Q: The target is an SRPBCC family protein from Actinomycetes, possibly one domain of it: MSVRERWVAAPPEAVWEQLADGWRYADFVVGSAHVRRVDAGWPAPGTSIHPVVGAWPLLRRGRTTSEEVDAPHRLVLTARSWPLGGARVVFDLVPRDGGTLVRLTEDAVEGPGRLVPRPLRTPLIGARNTETLARLEALARERGTAPG

The starting antibody Fv, numbered sequentially along each chain: VH: EVQLQQSGPELVQPGASVKISCKTSGYTFTLHIMHWVKQSHGKSLEWIGGIYPGNGVTSYKQSFKDKATLTVDKSSSTAYMELNSLTSEDSAVYYCATRRMDYWGQGTLVTVSA VL: DILLTQSPAILSVSPGERVSFSCRASQSIVFHLHWFQQRINGSPRLLIEYADNLASGIPSRFSGSGSGTDFTLTINSVESEDIADYYCQQYLNRPYTFGSGTKLEIK

Predicted starting complex, target first:
Amino acid sequence: MSVRERWVAAPPEAVWEQLADGWRYADFVVGSAHVRRVDAGWPAPGTSIHPVVGAWPLLRRGRTTSEEVDAPHRLVLTARSWPLGGARVVFDLVPRDGGTLVRLTEDAVEGPGRLVPRPLRTPLIGARNTETLARLEALARERGTAPG
Amino acid sequence: EVQLQQSGPELVQPGASVKISCKTSGYTFTLHIMHWVKQSHGKSLEWIGGIYPGNGVTSYKQSFKDKATLTVDKSSSTAYMELNSLTSEDSAVYYCATRRMDYWGQGTLVTVSA
Amino acid sequence: DILLTQSPAILSVSPGERVSFSCRASQSIVFHLHWFQQRINGSPRLLIEYADNLASGIPSRFSGSGSGTDFTLTINSVESEDIADYYCQQYLNRPYTFGSGTKLEIK
């Protein structure tokens, strides 16, 4: 299980707007090349976004499903991509010091990723998620200073 | 202003069922989880479960999985909890709460008489 | 399930005194701890969210602190209207759980 945190000088609602826009996931999720489709009603529980993951030309179609929603503070996702399997991804948006402490938790829950020992997979997931949080911060701050 | 108005007290016999309502106003009902919480006399609060009103997806604490059923009526912005097969251990005040439990109903007293 | 242990069960203080309520989690809940006040015959009322954020409309004499497993609610100068039961709640993982409560009494 990987945990990464980043404080963002924007309210939880501004960060939530990025998570609630399924088309934005390729802009902040490291490893997501673009989004093919977003289910109507995203991020309601049971809805999905349909990213393409990887780096060209090694691209795979994936599916990220919302499992739990508590707007604007918590989003729990299951991200799946053959042959890698599934991962649980949790975004927690905690009000802190006039902004938001964004906590991103991720761990493999299905498929071959579970066979990688935790000491090896945790740093790899963590490094990717550090960059994901930096991108999410940039998007959330842009929303707060620019017209939508 | 956010308001949660619960149905009135219930006095019921063992083995019966009861359905408690929680009528809401002042916020977008479909976008926020409705939680249900039990408080037995003189005891702490116990989370029963929650429902996402937009699509009816529920979650329950394991001990309430076969006891409680959560539903909603989106057209009236009303959440419901049905408790079945009532026993004296189900005698309690039941609350609905939403938006990280910042807003609570007034509570519904359920008394199961032997 | 994440167990929350509150201590003491009863606090008895004089008006104007500073009082602190303790809540300990059985595992780290980071900052996902909320404090509630429940007056006699009332519904729970949110006081503190996310360990230290004062809820809307709550007097500034209330404050919260802590992270991980050890959390504290403080009333800097107790008033008679503060007579109530106080509960901590973890909101990190389902099932969400509450502490057993601390009753505040005025001597």

Where does it sit?

A: On strands carrying the target's Glu68, His73, Arg74, Asp92 and Val94, and on loops carrying Ala44, Pro45 and Arg96. All structures and binding effects here come from computation, not measurement.

Q: Light-chain Asp52 forms a salt bridge with the target's Arg96. What does Asp52→Glu do?

A: It ranks worse. Glutamate keeps the charge but hardly reaches Arg96, so the bridge probably depends on the shorter side chain.

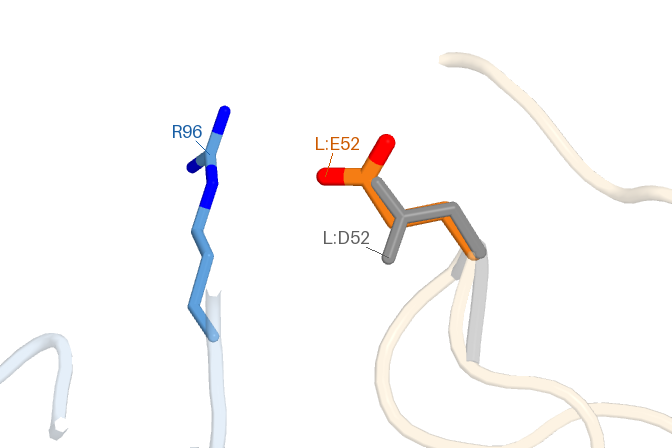
Light-chain Asp52→Glu beside Arg96, with the old side chain gray, the new one orange and target residues blue. These views use one predicted model apiece and draw its polar contacts as dashes; some don't hold up in repeat predictions, and the text doesn't count them.

Q: Heavy-chain Asn55 hydrogen-bonds to the backbone of the target's Pro45. What about Asn55→Tyr?

A: The variant is a poorer predicted binder. Its placement is uncertain, but a bulky ring may be unable to reproduce the amide's bond.

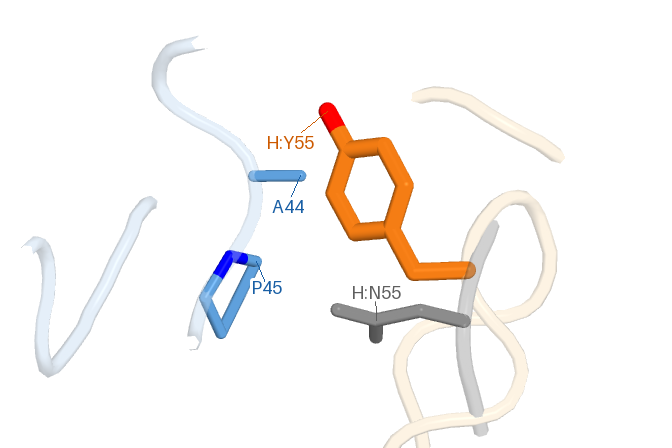
Heavy-chain Asn55→Tyr with the target's Ala44 and Pro45.

Q: Light-chain Arg94 lies against the target's Glu68 in a salt bridge. How does Arg94→Ser fare?

A: It is predicted to be highly damaging, and no reliable pose emerges. Short, neutral serine presumably supplies neither the charge pairing nor the packing.

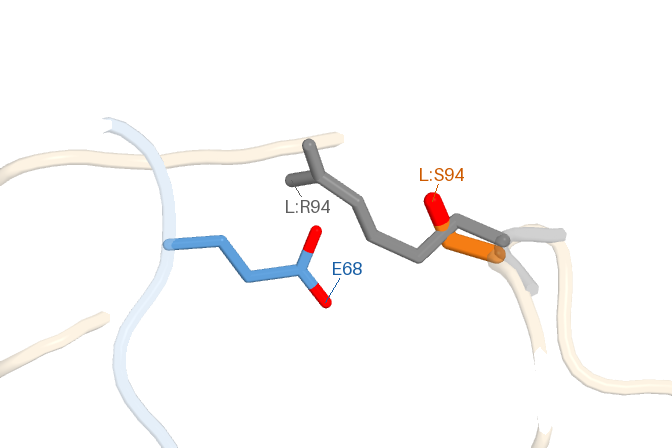
Light-chain Arg94→Ser with the target's Glu68.

Q: Take heavy-chain His32→Phe and Tyr52→Arg with light-chain Leu92→Val. On the target, His32 grazes Ala71, Tyr52 rests on Ala44, Pro45 and Val69, and Leu92's backbone bonds to Arg74.

A: Together they rank far worse, with no dependable pose. Losing the tyrosine's packing is a plausible cause, but the mutations cannot be judged separately.

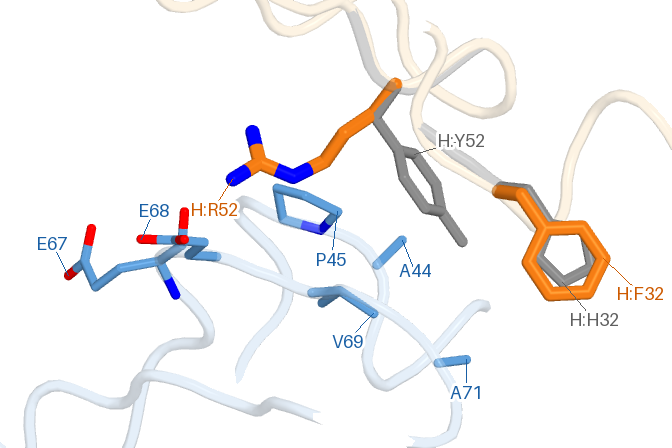
Heavy-chain Tyr52→Arg and His32→Phe near the target's Ala44, Pro45, Val69 and Ala71.

Q: What about light-chain Asn53→Ile? The asparagine hydrogen-bonds to the target's Pro95 backbone.

A: It is predicted to be tolerated, with little change, and is not kept. Isoleucine packs on the target's Val94, perhaps offsetting the lost bond.

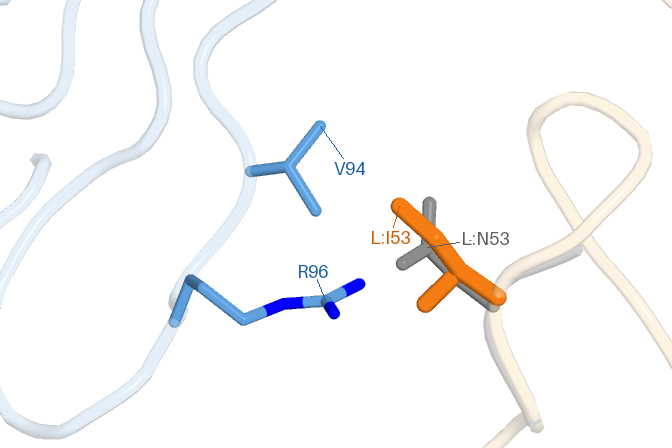
Light-chain Asn53→Ile with the target's Val94 and Arg96.

Q: Consider light-chain Leu92→Tyr, Asn93→Ser and Arg94→Pro together. Leu92's backbone bonds to the target's Arg74, Asn93 has no stable contact, and Arg94 pairs with Glu68.

A: The combination is inferior by the score, and its pose is uncertain. Proline cannot form the Glu68 bridge, which may explain this, though its companions could contribute.

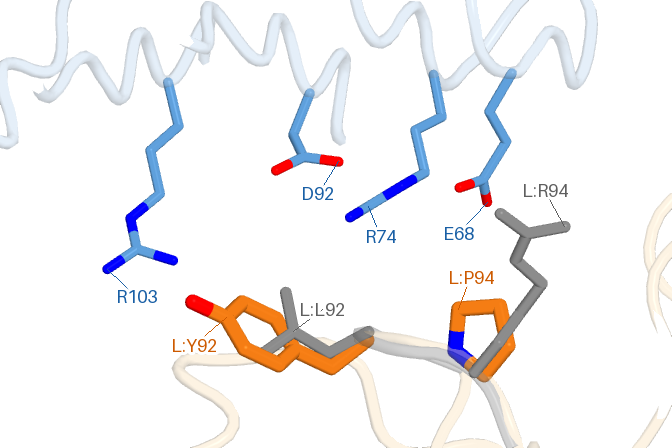
Light-chain Leu92→Tyr and Arg94→Pro with the target's Glu68, Arg74, Asp92 and Arg103.

Q: Light-chain Tyr91 only brushes the target's Asp70. What happens with Tyr91→Phe?

A: It is predicted to improve binding and becomes the working design. Phe91 packs on the target's Arg74 and hydrogen-bonds to it through the backbone. Shedding the hydroxyl may let the ring settle against the arginine.

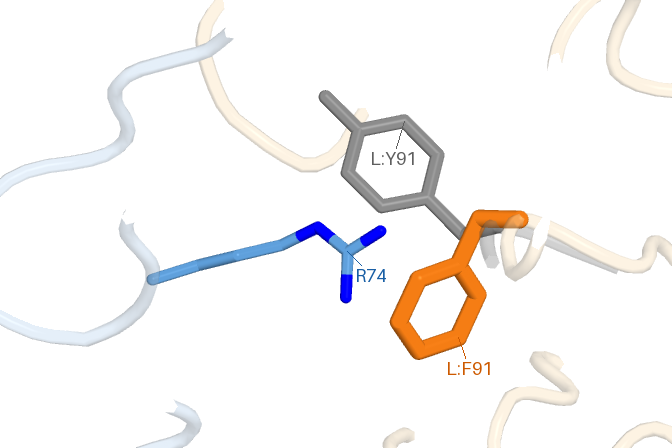
Light-chain Tyr91→Phe with the target's Arg74.

Q: With that ring on the target's Arg74, what does light-chain Phe91→Glu do?

A: It ranks worse than the working design. The backbone bond survives, and heavy-chain Arg100 gains packing on the target's His73, but position 91 stops packing on Arg74 and forms no salt bridge. The ring seems more useful than an opposite charge.

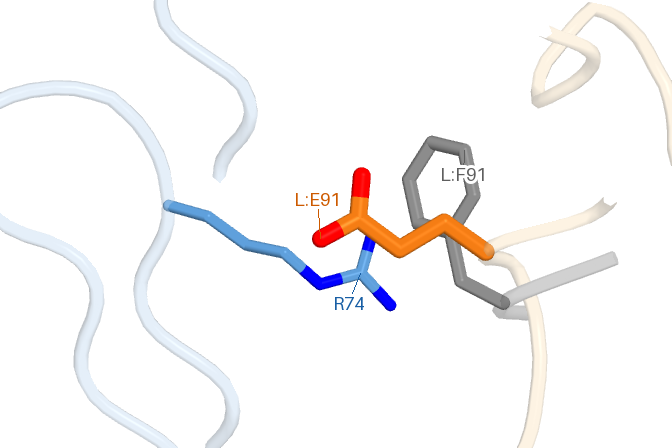
Light-chain Phe91→Glu with the target's Arg74.

Q: Heavy-chain Tyr52 now covers the target's Ala44 and Pro45. What about Tyr52→Lys?

A: That is a far poorer predicted binder, without a trustworthy pose. A flexible, charged side chain is probably a bad substitute for a flat ring on this nonpolar patch.

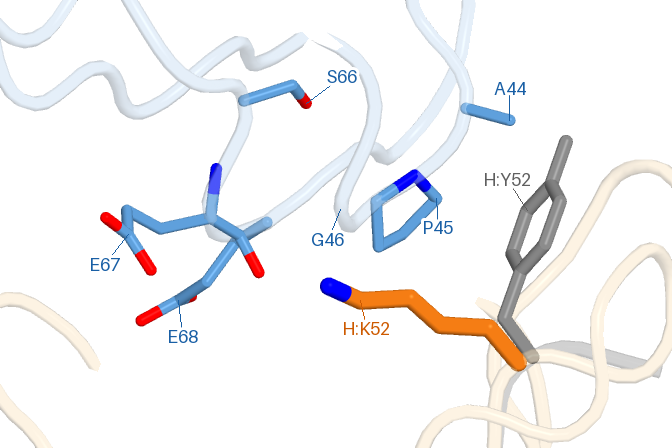
Heavy-chain Tyr52→Lys near the target's Ala44, Pro45, Glu67 and Glu68.

Q: And heavy-chain Asn55→Phe, where asparagine bonds to the target's Pro45 backbone?

A: It is predicted to impair binding greatly. The ring packs on the target's Ala44, which apparently cannot make up for the missing hydrogen bond.

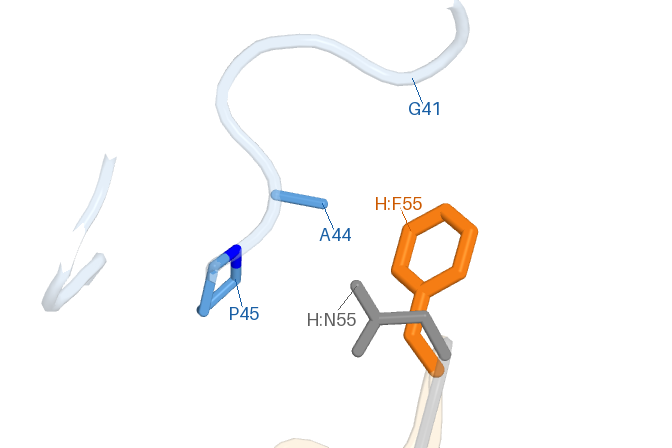
Heavy-chain Asn55→Phe with the target's Gly41, Ala44 and Pro45.

Q: Light-chain Phe31 lies against the target's Asp92 and Arg103. How does Phe31→Tyr compare?

A: It ranks about level, so Phe31 stays. Tyrosine keeps the packing and adds hydrogen bonds to the target's Asp92 and Thr105; the contacts do not explain why nothing is gained.

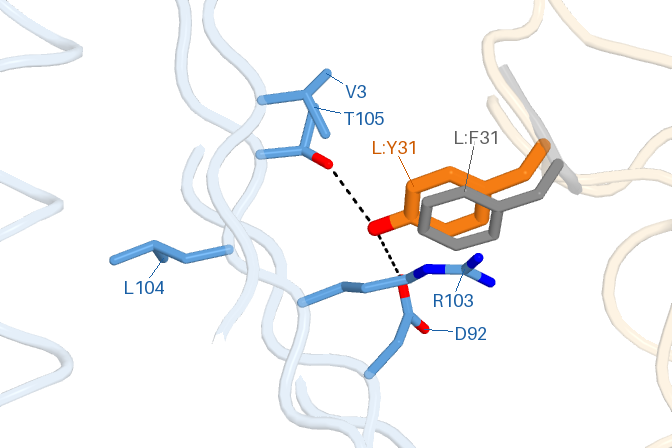
Light-chain Phe31→Tyr with the target's Asp92, Arg103 and Thr105.

Q: What if heavy-chain Asn55→Gly removes the side chain bonded to the target's Pro45?

A: The variant is inferior by the score. Glycine makes no lasting contact. Since both large rings and no side chain fare worse, the amide's hydrogen bond is likely what matters.

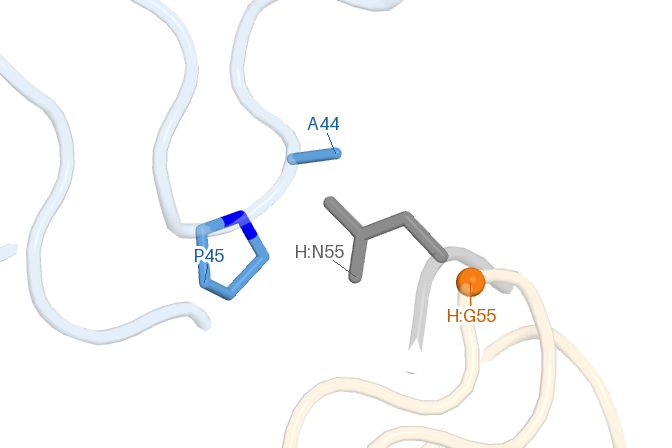
Heavy-chain Asn55→Gly with the target's Ala44 and Pro45.

Q: Take heavy-chain Tyr52→Ile with light-chain Tyr50→Trp and Leu92→Met. On the target, Tyr52 covers Ala44 and Pro45, while Tyr50 bonds to Asp92 and packs on it and Val94. Leu92 touches Met1, and its backbone bonds to Arg88.

A: The set ranks far worse. Trp50 keeps the tyrosine's contacts and adds the target's His73, but Ile52 retains only Pro45 and Met92 only Met1. Those losses may be responsible, though this variant cannot separate them.

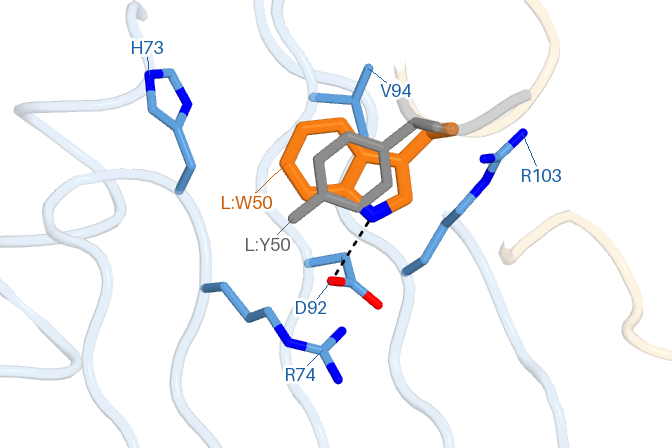
Light-chain Tyr50→Trp with the target's His73, Asp92 and Val94.

Q: What about light-chain Tyr50→Trp alone, replacing the ring on the target's Asp92 and Val94?

A: It is predicted to be advantageous and joins the working design. The larger indole extends to the target's His73 while preserving the packing and the Asp92 hydrogen bond, which probably accounts for the gain. The preceding loss therefore points to heavy-chain Ile52, light-chain Met92 or both.

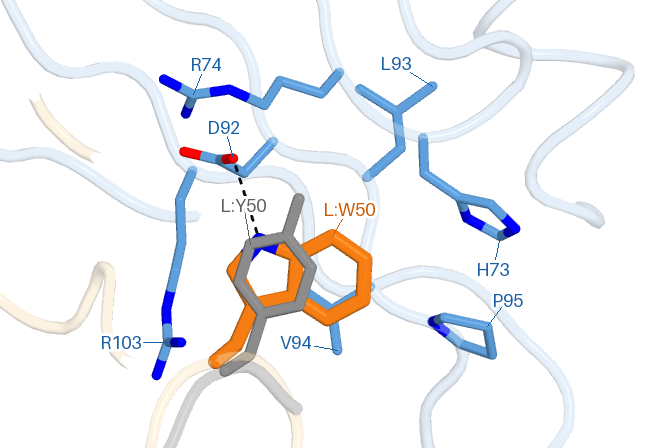
Light-chain Tyr50→Trp among the target's His73, Arg74, Asp92 and Val94.

Q: Light-chain Ala55 has no consistent target contact. Does Ala55→Val matter?

A: Predicted binding is essentially unchanged, and alanine stays. Valine makes no steady contact either, so the position is probably too remote.

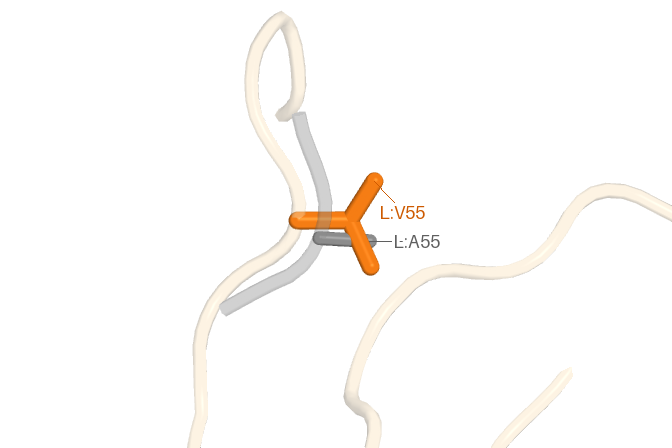
Light-chain Ala55→Val, with no target residue near enough to draw.

Q: Consider heavy-chain Ile33→Tyr with light-chain Leu92→Phe and Asn93→Tyr. On the target, Ile33 skims Val69, Leu92's backbone bonds to Arg74 and Arg88, and Asn93 bonds to Arg88.

A: This variant is superior by the score and becomes the working design. Tyr33 packs on the target's Pro45 and bonds to the Glu67 backbone. Phe92 packs on Met1 and Thr105, keeping the backbone bond to Arg88 but not Arg74, and Tyr93 lies against Arg88. Broader aromatic coverage probably helps, but no single mutation can be credited.

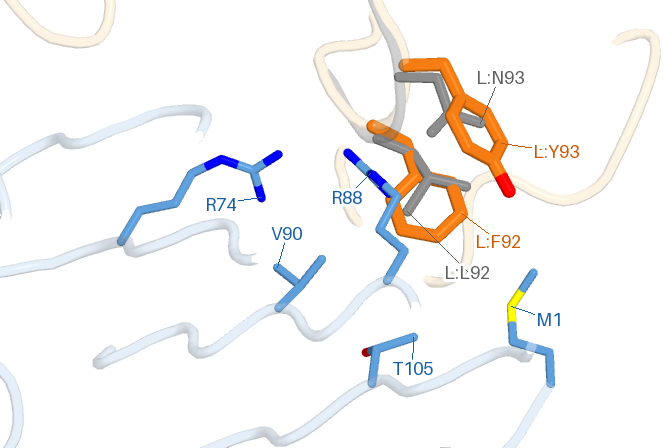
Light-chain Leu92→Phe and Asn93→Tyr with the target's Met1, Arg74, Arg88 and Thr105.

Q: Which design is best overall?

A: That one, which ranks far better than the start and has a confidently predicted interface. It carries heavy-chain Ile33→Tyr and light-chain Tyr50→Trp, Tyr91→Phe, Leu92→Phe and Asn93→Tyr.

Its sequence: VH: EVQLQQSGPELVQPGASVKISCKTSGYTFTLHYMHWVKQSHGKSLEWIGGIYPGNGVTSYKQSFKDKATLTVDKSSSTAYMELNSLTSEDSAVYYCATRRMDYWGQGTLVTVSA VL: DILLTQSPAILSVSPGERVSFSCRASQSIVFHLHWFQQRINGSPRLLIEWADNLASGIPSRFSGSGSGTDFTLTINSVESEDIADYYCQQFFYRPYTFGSGTKLEIK

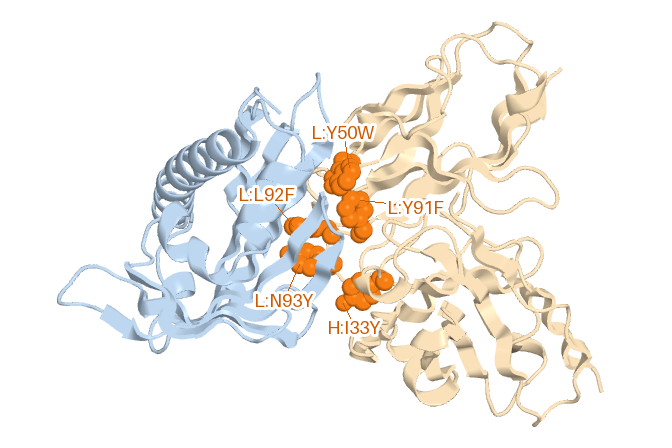
The whole final complex, target pale blue and binder pale orange, with side chains changed from the start as orange spheres.

Q: What does this target want from a binder?

A: The predictions favor aromatic packing anchored by well-fitted polar contacts. In the light chain, that means Arg94 against the target's Glu68, the short Asp52 against Arg96, Phe91 on Arg74, and Trp50 across His73, Asp92 and Val94. In the heavy chain, it means Tyr52 over the target's Ala44 and Pro45, with Asn55 bonding to the Pro45 backbone. Rings at heavy-chain 33 and light-chain 92 and 93 are favored as a group, while light-chain 31, 53 and 55 tolerate the mutations tried.

The predictions argue against removing light-chain Arg94, lengthening light-chain Asp52, putting charged residues in place of light-chain Phe91 or heavy-chain Tyr52, and swapping heavy-chain Asn55 for a ring or glycine.